The target is a WYL domain-containing protein from Paenibacillus.

Target sequence: MIQNYIGRTVQIIYNDRNRKISIRTIEVRAVRDSKVKAFCLDANAPRTFNIEQIIDVELVKQRAG

Starting antibody Fv, its residues labelled HC (heavy chain) or LC (light chain) and numbered sequentially along each chain: VH: QVQLVQSGAEVKKPGASVKVSCKASGYTFTGYVINWVRQAPRQGLEWMGMINLFNNEPRYAQKFKDRVTMTRDTSTSTVYMELSSLRSEDTAVYYCAREDYDTDGDKLSYWGQGTLVTVSS VL: DIVMTQTPLSLSVTPGQPASISCRSSESLVDDDGNTYLYWYLHKPGQPPQLLIYLASDRLSGVPDRFSGSGSGTDFTLKISRVEAEDVGVYYCMQYYQSPITFGGGTKVEIK

Computed backbone of the complex, before any changes:
């Protein structure tokens, strides 16, 4: 599922290890070993996410332009 | 075999500008972020900024924001860093560096060879 | 910005002795899943910085096992169990938990 978004910007709903739900805007770089390697636009830094902890994925609409 | 090859050393006068290139090969150019880091003589490493090649969006360290421009040329797989209004304290080795996604961790593993910029009055 | 404070400024070490370098961050470098975005580099004159340790404790492939990283939250340590001549240079900690990337001030390691 998420591997279909490599090279795309998506919003994910993420359930962290403490069961806290958050929304992250990420650029998907690679999917490997049940992990997503991404550039997180909220942190402006790379992040690794566990695939099984991603609740939902939505493609981010482009700005006009 | 990721490679980052930088342009050669430069000697500049105060007030001039320098434009350092970083040519990338061995990977899909637009899928990464390129960072620029410099080191002045007898000083530590200093981050200058980055350009997100996915969306062509630069971000600059506050110290350099009024003097630095980072750009790309996708057709040649090259990133540029231009620093204007040069001062003697801008004498440094300038590095480009890329993240590594081929192993675990979000790390700067691929570095250019460095470009010495000397600003002499 | 996250400030990285590194100690000592320099070490003079007899070959074969251990070395320990400390790094402290002004904010936690740990994300919501426990990943710690702390990195250790060795910078030798005439070469680009060389990554040794990523994610606080993971050794890059090809780095000798005498190098180890440890730490939690805001306090981090790089240890060299037996210093060798090839280990000479300036060691930097770096955070990439958030932009801007920031480095510690460096620790120069010399052989005496």
């Amino acid at each position: 599922m998420i591997q279909n978004y490599i090279g795309r910007t998506v919003q994910i709903i993420y359930n962290d290890r403490n069961r806290k739900i958050s929304i992250r805007t990420i650029e998907v770089r690679a999917v490997r070993d049940s992990k997503v390697k991404a550039f997180c636009l909220d942190a402006n830094a790379p992040r690794t996410f566990n695939i099984e902890q991603i609740i939902d994925v939505e493609l981010v609409k482009q700005r006009a332009g | 075999q990721v490679q980052l090859v930088q342009s050669g050393a430069e000697v500049k006068k105060p007030g001039a500008s320098v434009k350092v290139s970083c040519k990338a090969s061995g990977y899909t150019f637009t899928g990464y972020v390129i960072n620029w880091v410099r080191q002045a003589p007898r000083q530590g490493l200093e981050w200058m900024g980055m350009i997100n090649l996915f969306n062509n969006e630069p971000r600059y360290a506050q110290k350099f924001k009024d003097r630095v421009t980072m750009t790309r040329d996708t057709s040649t797989s090259t990133v540029y860093m231009e620093l204007s209004s040069l001062r003697s304290e801008d004498t440094a080795v300038y590095y480009c560096a890329r993240e590594d996604y081929d192993t675990d961790g979000d790390k700067l593993s691929y570095w250019g060879q460095g470009t010495l910029v000397t600003v002499s009055s | 910005d996250i400030v990285m404070t590194q100690t000592p400024l320099s070490l003079s070490v007899t070959p074969g002795q251990p070395a320990s370098i400390s790094c402290r961050s002004s904010e936690s470098l740990v994300d919501d899943d426990g990943n710690t975005y702390l990195y250790w580099y060795l910078h030798k004159p005439g070469q680009p910085p060389q990554l040794l340790i990523y994610l606080a404790s993971d050794r890059l492939s090809g780095v000798p096992d005498r190098f180890s990283g440890s730490g939690s939250g805001t306090d981090f340590t790089l240890k060299i169990s037996r210093v060798e001549a090839e280990d000479v240079g300036v060691y930097y900690c770096m955070q990439y938990y958030q932009s801007p990337i920031t480095f510690g001030g460096g620790t120069k390691v010399e052989i005496k």

Every structure and every verdict on binding here comes from a computed prediction rather than a measurement.

The first candidate carries HC Y32P in CDR-H1 and HC K107L in CDR-H3, where neither original residue has a steady target contact. Predicted binding improves over the starting design. HC Pro32 now rests against target Arg29 and HC Leu107 against target Pro46, while HC Arg59 gains a salt bridge to target Glu27. Added packing and one less positive charge near a basic surface may both help. This becomes the current lead.

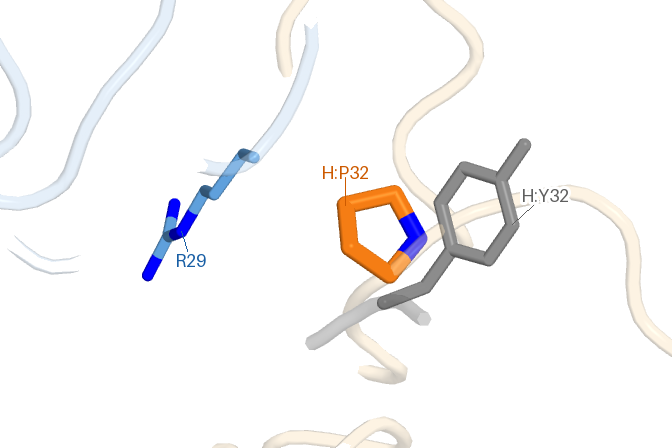
HC Y32P beside target Arg29, with the old binder overlaid on the new pose, the old side chain gray, the new one orange and the target blue. The close-ups each come from a single predicted structure, whose polar contacts are dashed; a bond that most other predictions lack is treated as absent in the text.

Next come LC N35D and LC Y97V. In CDR-L1, LC Asn35 hydrogen-bonds to the target's Thr48 backbone; in CDR-L3, LC Tyr97 lies against target Arg47 and bonds to it through its own backbone. The pair appears detrimental to predicted binding. The aspartate trades the Thr48 bond for a salt bridge with target Arg17, and the valine keeps only the backbone bond. The new charge pairing apparently cannot repay those losses.

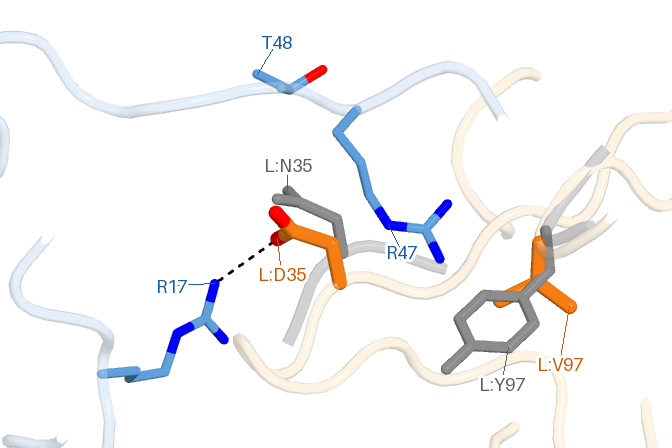
LC Y97V and LC N35D with target Arg17, Arg47 and Thr48.

HC Y101W changes a CDR-H3 tyrosine that contacts target Arg29, Ala30 and Lys37, while LC Y97L replaces the ring against target Arg47. Given these mutations, the binder is expected to bind far worse. Tryptophan misses Ala30, leucine no longer packs against Arg47, and HC Asp106 loses its salt bridge to Lys37. Both mutated positions retain their backbone hydrogen bonds, which suggests that side-chain fit is the problem.

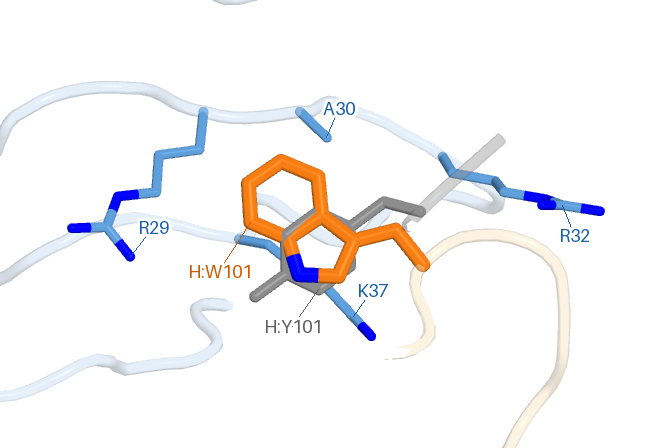
HC Y101W among target Arg29, Ala30, Arg32 and Lys37.

HC T103Q is paired with LC D33Q. The threonine's backbone bonds to target Arg32, and the aspartate hydrogen-bonds to the target's Tyr14, Gln53 and Arg17 backbone. Engineered into the current lead, the mutations loosen modelled binding. HC Gln103 only grazes Arg32, while LC Gln33 keeps Tyr14 and Gln53 but releases Arg17. Either missing bond, or the lost negative charge, could be responsible.

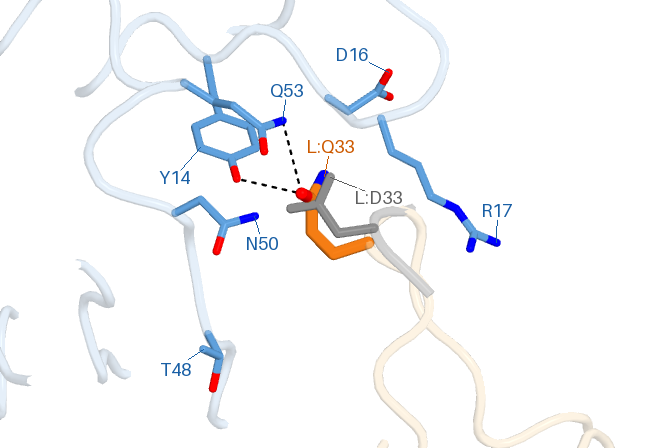
LC D33Q with target residues including Tyr14, Asp16, Arg17 and Gln53.

HC F54H and LC Y96L alter two aromatic residues, the first in CDR-H2 against target Ile6 and Gly7, the second in CDR-L3 against target Ala45 and Pro46. This variant is predicted to lose affinity. Histidine preserves the phenylalanine's contacts, but leucine hardly reaches its partners, and HC Tyr101 comes away from target Arg29 and Lys37. Poorer packing across both chains is a plausible cause.

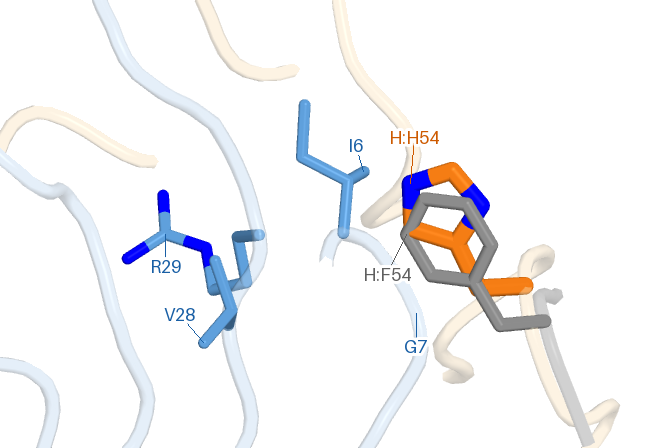
HC F54H near target Ile6, Gly7, Val28 and Arg29.

The next candidate combines HC P32M, at the proline on target Arg29, with LC S99D, at a serine bonded to the target's Asn44 backbone. It is computed to bind about as strongly as the current lead. Methionine finds no steady partner, while aspartate still hydrogen-bonds to Asn44. The proline contact may be dispensable, or the two effects may cancel. Neither mutation is kept.

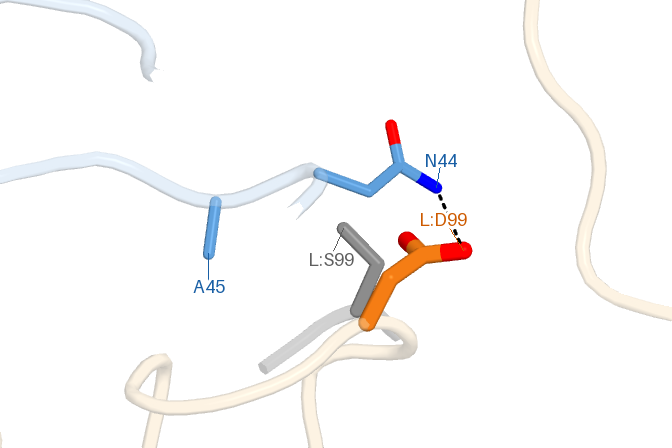
LC S99D beside target Asn44 and Ala45.

LC D32Y removes an aspartate that sits by target Asp16 and forms a salt bridge with target Arg24, and LC Y97Q removes the ring on target Arg47. Predicted binding deteriorates sharply versus the current lead. The new tyrosine leans on target Ser22 and Arg24, the glutamine hydrogen-bonds to Arg47, and LC Asp33 loses its bond to target Tyr14. The two arginines may want different partners at these positions: an acid for Arg24 and a flat ring for Arg47.

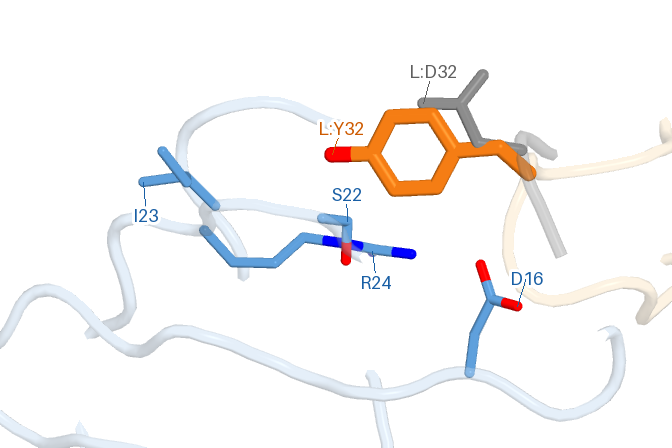
LC D32Y near target Asp16, Ser22 and Arg24, with the old binder overlaid on the new pose.

LC Y37E comes with LC S99Y. The CDR-L1 tyrosine packs against target Arg47 and bonds to the target's Thr48 backbone, as the serine does to that of Asn44. In the prediction, the combination appears highly detrimental to binding. LC Tyr99 reaches target Arg29 and Phe39, but LC Glu37 makes only glancing contact, and packing elsewhere on target Phe39, Ala45 and Pro46 is lost. An opposite charge near Arg47 seems a poor substitute for a ring that fits.

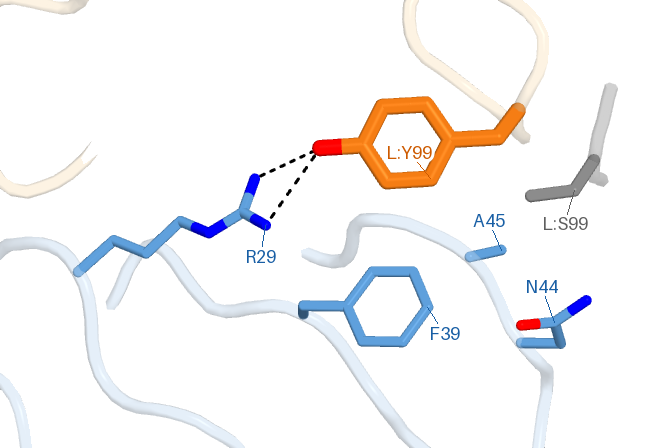
LC S99Y with target Arg29, Phe39, Asn44 and Ala45.

LC D32E and LC D33Y change adjacent aspartates, one paired with target Arg24 and the other bonded to target Tyr14, Gln53 and Arg17. With both, the binder is expected to bind much worse. Glutamate preserves the salt bridge. Tyrosine packs against target Tyr14, Asp16 and Phe49 and bonds to Ser22, but forfeits the original hydrogen bonds. This polar site probably values a small acceptor above extra surface.

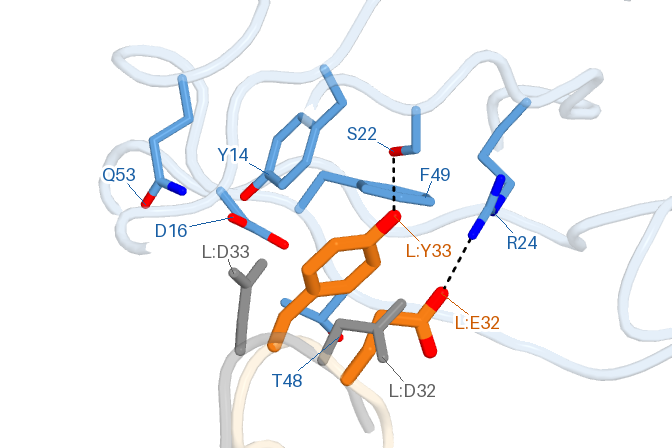
LC D33Y and LC D32E with target residues including Tyr14, Asp16, Ser22, Arg24 and Phe49.

HC D106R reverses a charge paired with target Lys37, and LC G34K adds a side chain where glycine just brushes target Arg17. Built into the current lead, they greatly loosen predicted binding. Neither new residue holds a contact, HC Leu107 leaves target Pro46, and LC Asn35 loses its bond to target Thr48. Repulsion is a likely reason, since both positive charges are introduced near basic target residues.

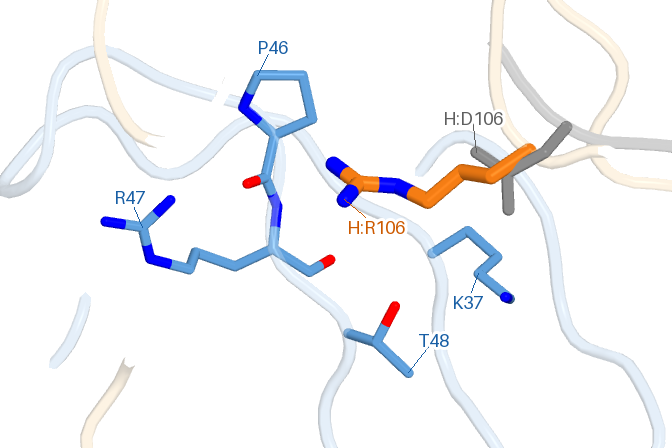
HC D106R near target Lys37, Pro46, Arg47 and Thr48.

HC Y101Q and HC D104G replace the tyrosine lying across target Arg29, Ala30 and Lys37 and an aspartate paired with target Arg32. The variant is expected to lose affinity. Both replacements make only faint contact, and HC Pro32 slips off Arg29. Glutamine probably cannot supply the ring's broad surface, although the missing salt bridge may also contribute.

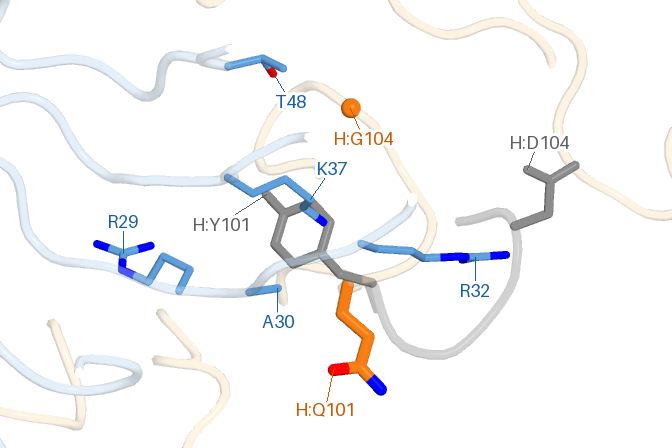
HC Y101Q and HC D104G with target residues including Arg29, Ala30, Arg32 and Lys37.

Another candidate joins HC P32W to LC N35S, changing the contacts with target Arg29 and the target's Thr48 backbone, respectively. As modelled, it binds far more weakly than the current lead. Neither replacement engages the target steadily. LC Asp32 also loses target Arg24, and LC Asp33 its bonds to target Tyr14 and Arg17, so a wider disturbance of CDR-L1 may explain the size of the drop.

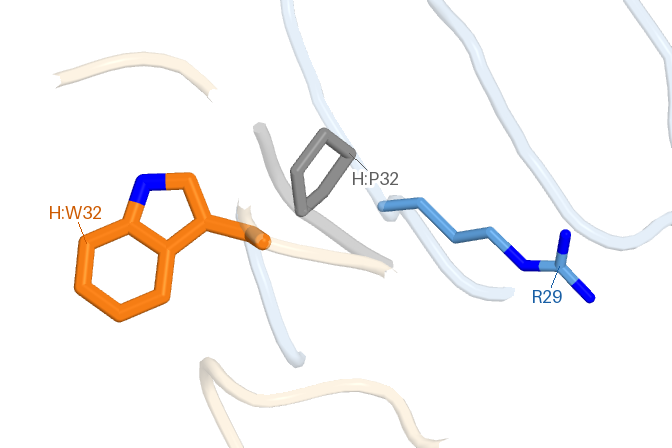
HC P32W beside target Arg29, with the old binder overlaid on the new pose.

HC M50D replaces a CDR-H2 methionine resting on target Phe39, and HC E99W a CDR-H3 glutamate paired with target Arg29. Computed binding deteriorates. The pose shifts, with the aspartate bonding to target Asn44, the tryptophan meeting target Pro46, and HC Pro32 and HC Val33 moving from Arg29 to Phe39. The original hydrophobic and charged pairings may help hold the heavy chain in register.

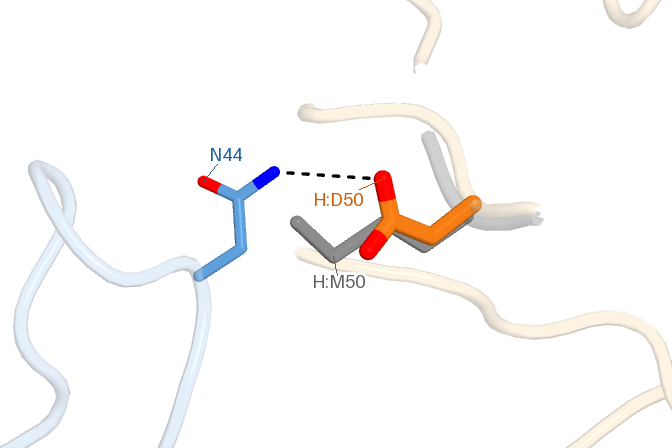
HC M50D beside target Asn44, with the old binder overlaid on the new pose.

HC E99D and HC D106G alter the acids that form salt bridges with target Arg29 and Lys37, respectively. Together they appear largely inconsequential for predicted binding, and the current lead stays. Neither new residue has a steady contact, so the contacts do not explain the tie. It does hint that the earlier HC D106R candidate suffered from more than a missing salt bridge.

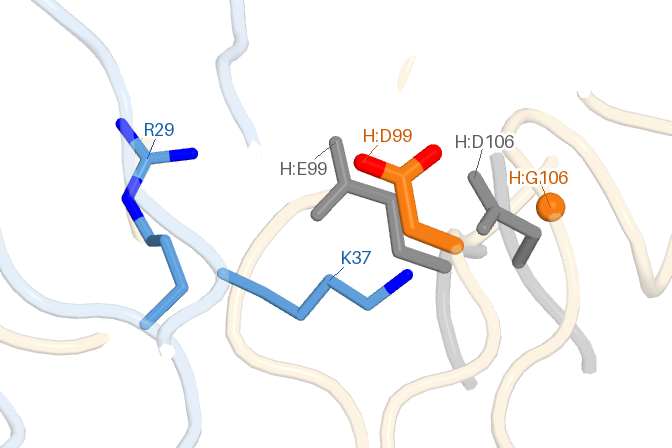
HC E99D and HC D106G with target Arg29 and Lys37.

HC E99D returns, again shortening the partner of target Arg29, now with HC D102Y at an aspartate that scarcely reaches target Arg32. Given this pair, the binder is predicted to bind better. HC Asp99 keeps the salt bridge this time, and HC Tyr102 bonds to Arg32 through its backbone. A better-seated CDR-H3 loop may be the reason, though neither mutation can take sole credit. Both enter the current lead.

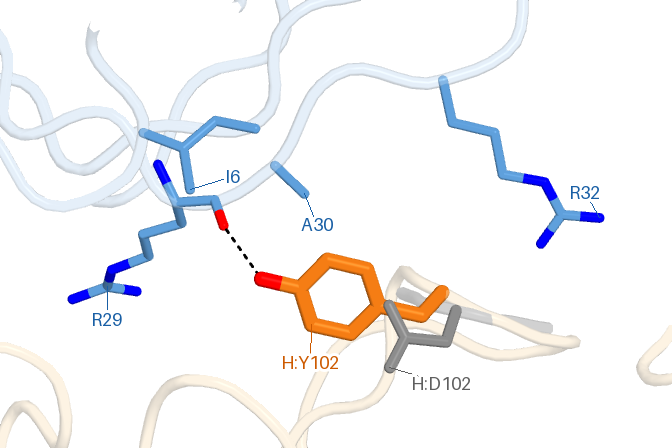
HC D102Y near target Ile6, Arg29, Ala30 and Arg32.

HC R59K changes a CDR-H2 arginine that pairs with target Glu27 and touches target Phe39, close to the like charge of Arg29. Alongside it, LC N35T changes the asparagine bonded to target Thr48. Introduced into the current lead, they loosen predicted binding. Lysine retains Glu27 and Phe39, whereas threonine has no steady contact. The lost Thr48 bond is the likelier cause, as it also vanished with aspartate and serine here.

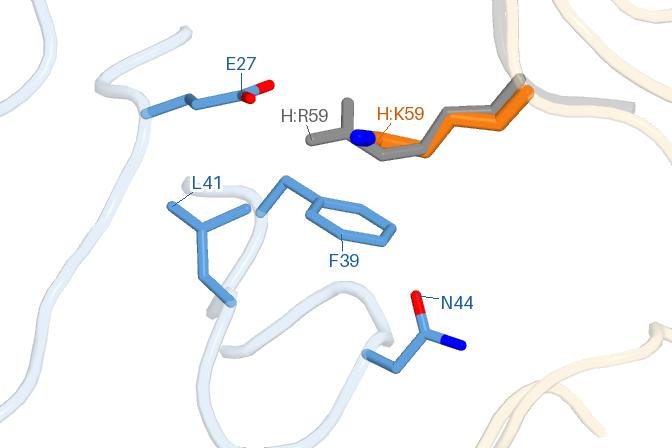
HC R59K with target Glu27, Phe39, Leu41 and Asn44.

HC D104G removes an aspartate that by now only skims target Arg32, and LC L60A trims a CDR-L2 leucine with no steady contact. The variant is predicted to gain affinity. Neither new residue engages the target, but HC Tyr102 now packs against Arg32 and bonds to the target's Val31 backbone, while HC Thr103 releases Arg32. Glycine may let the loop settle around its tyrosines, both absent when it accompanied HC Y101Q. The contacts reveal no role for the alanine. Both mutations are kept.

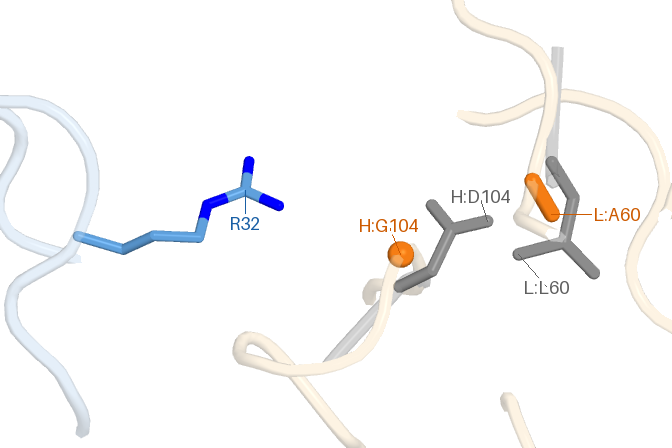
HC D104G and LC L60A, shown with target Arg32.

HC M50Y enlarges the residue on target Phe39, while LC Y37S shrinks the one touching target Arg47 and Thr48. This candidate is computed to bind more weakly than the current lead. HC Tyr50 keeps Phe39 and bonds to target Arg29, but HC Asp99 loses its salt bridge there. Serine gives up the Thr48 bond and most contact with Arg47, as glutamate did, again suggesting that the ring matters.

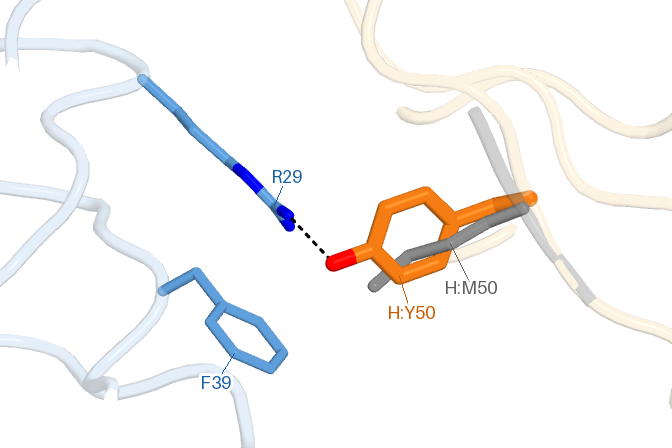
HC M50Y with target Arg29 and Phe39.

The best design overall carries HC Y32P, E99D, D102Y, D104G and K107L, together with LC L60A. It is predicted to bind far better than the start, and its interface is modelled with confidence.

Final sequence: VH: QVQLVQSGAEVKKPGASVKVSCKASGYTFTGPVINWVRQAPRQGLEWMGMINLFNNEPRYAQKFKDRVTMTRDTSTSTVYMELSSLRSEDTAVYYCARDDYYTGGDLLSYWGQGTLVTVSS VL: DIVMTQTPLSLSVTPGQPASISCRSSESLVDDDGNTYLYWYLHKPGQPPQLLIYLASDRASGVPDRFSGSGSGTDFTLKISRVEAEDVGVYYCMQYYQSPITFGGGTKVEIK

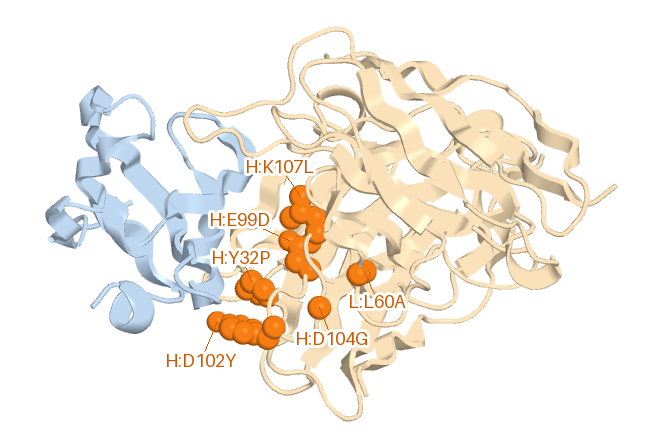
The whole final complex, with the target pale blue, the binder pale orange and side chains that differ from the start as orange spheres.

For this arginine-rich target surface, the predictions favor well-placed acids combined with aromatic packing, although paired mutations leave each position's contribution an inference. On the light chain, they favor LC Asp32 opposite target Arg24, the compact LC Asp33 bonding to target Tyr14, Gln53 and Arg17, and LC Asn35 reaching the target's Thr48 backbone. The rings of LC Tyr37, LC Tyr96 and LC Tyr97 cover the target from Ala45 to Arg47.

On the heavy chain, they favor hydrophobic side chains, with HC Met50 on target Phe39, HC Phe54 on target Ile6 and Gly7, and HC Leu107 on target Pro46. HC Arg59 and HC Asp99 complement the charges of target Glu27 and Arg29. HC Tyr101 and HC Tyr102 lie along the target strand from Arg29 to Arg32, perhaps helped by the flexible HC Gly104.

The predictions argue against adding positive charge near target Lys37 or Arg17, crowding the CDR-L1 aspartate sites with bulky rings, or exchanging interface tyrosines for smaller side chains, even when doing so creates a new contact.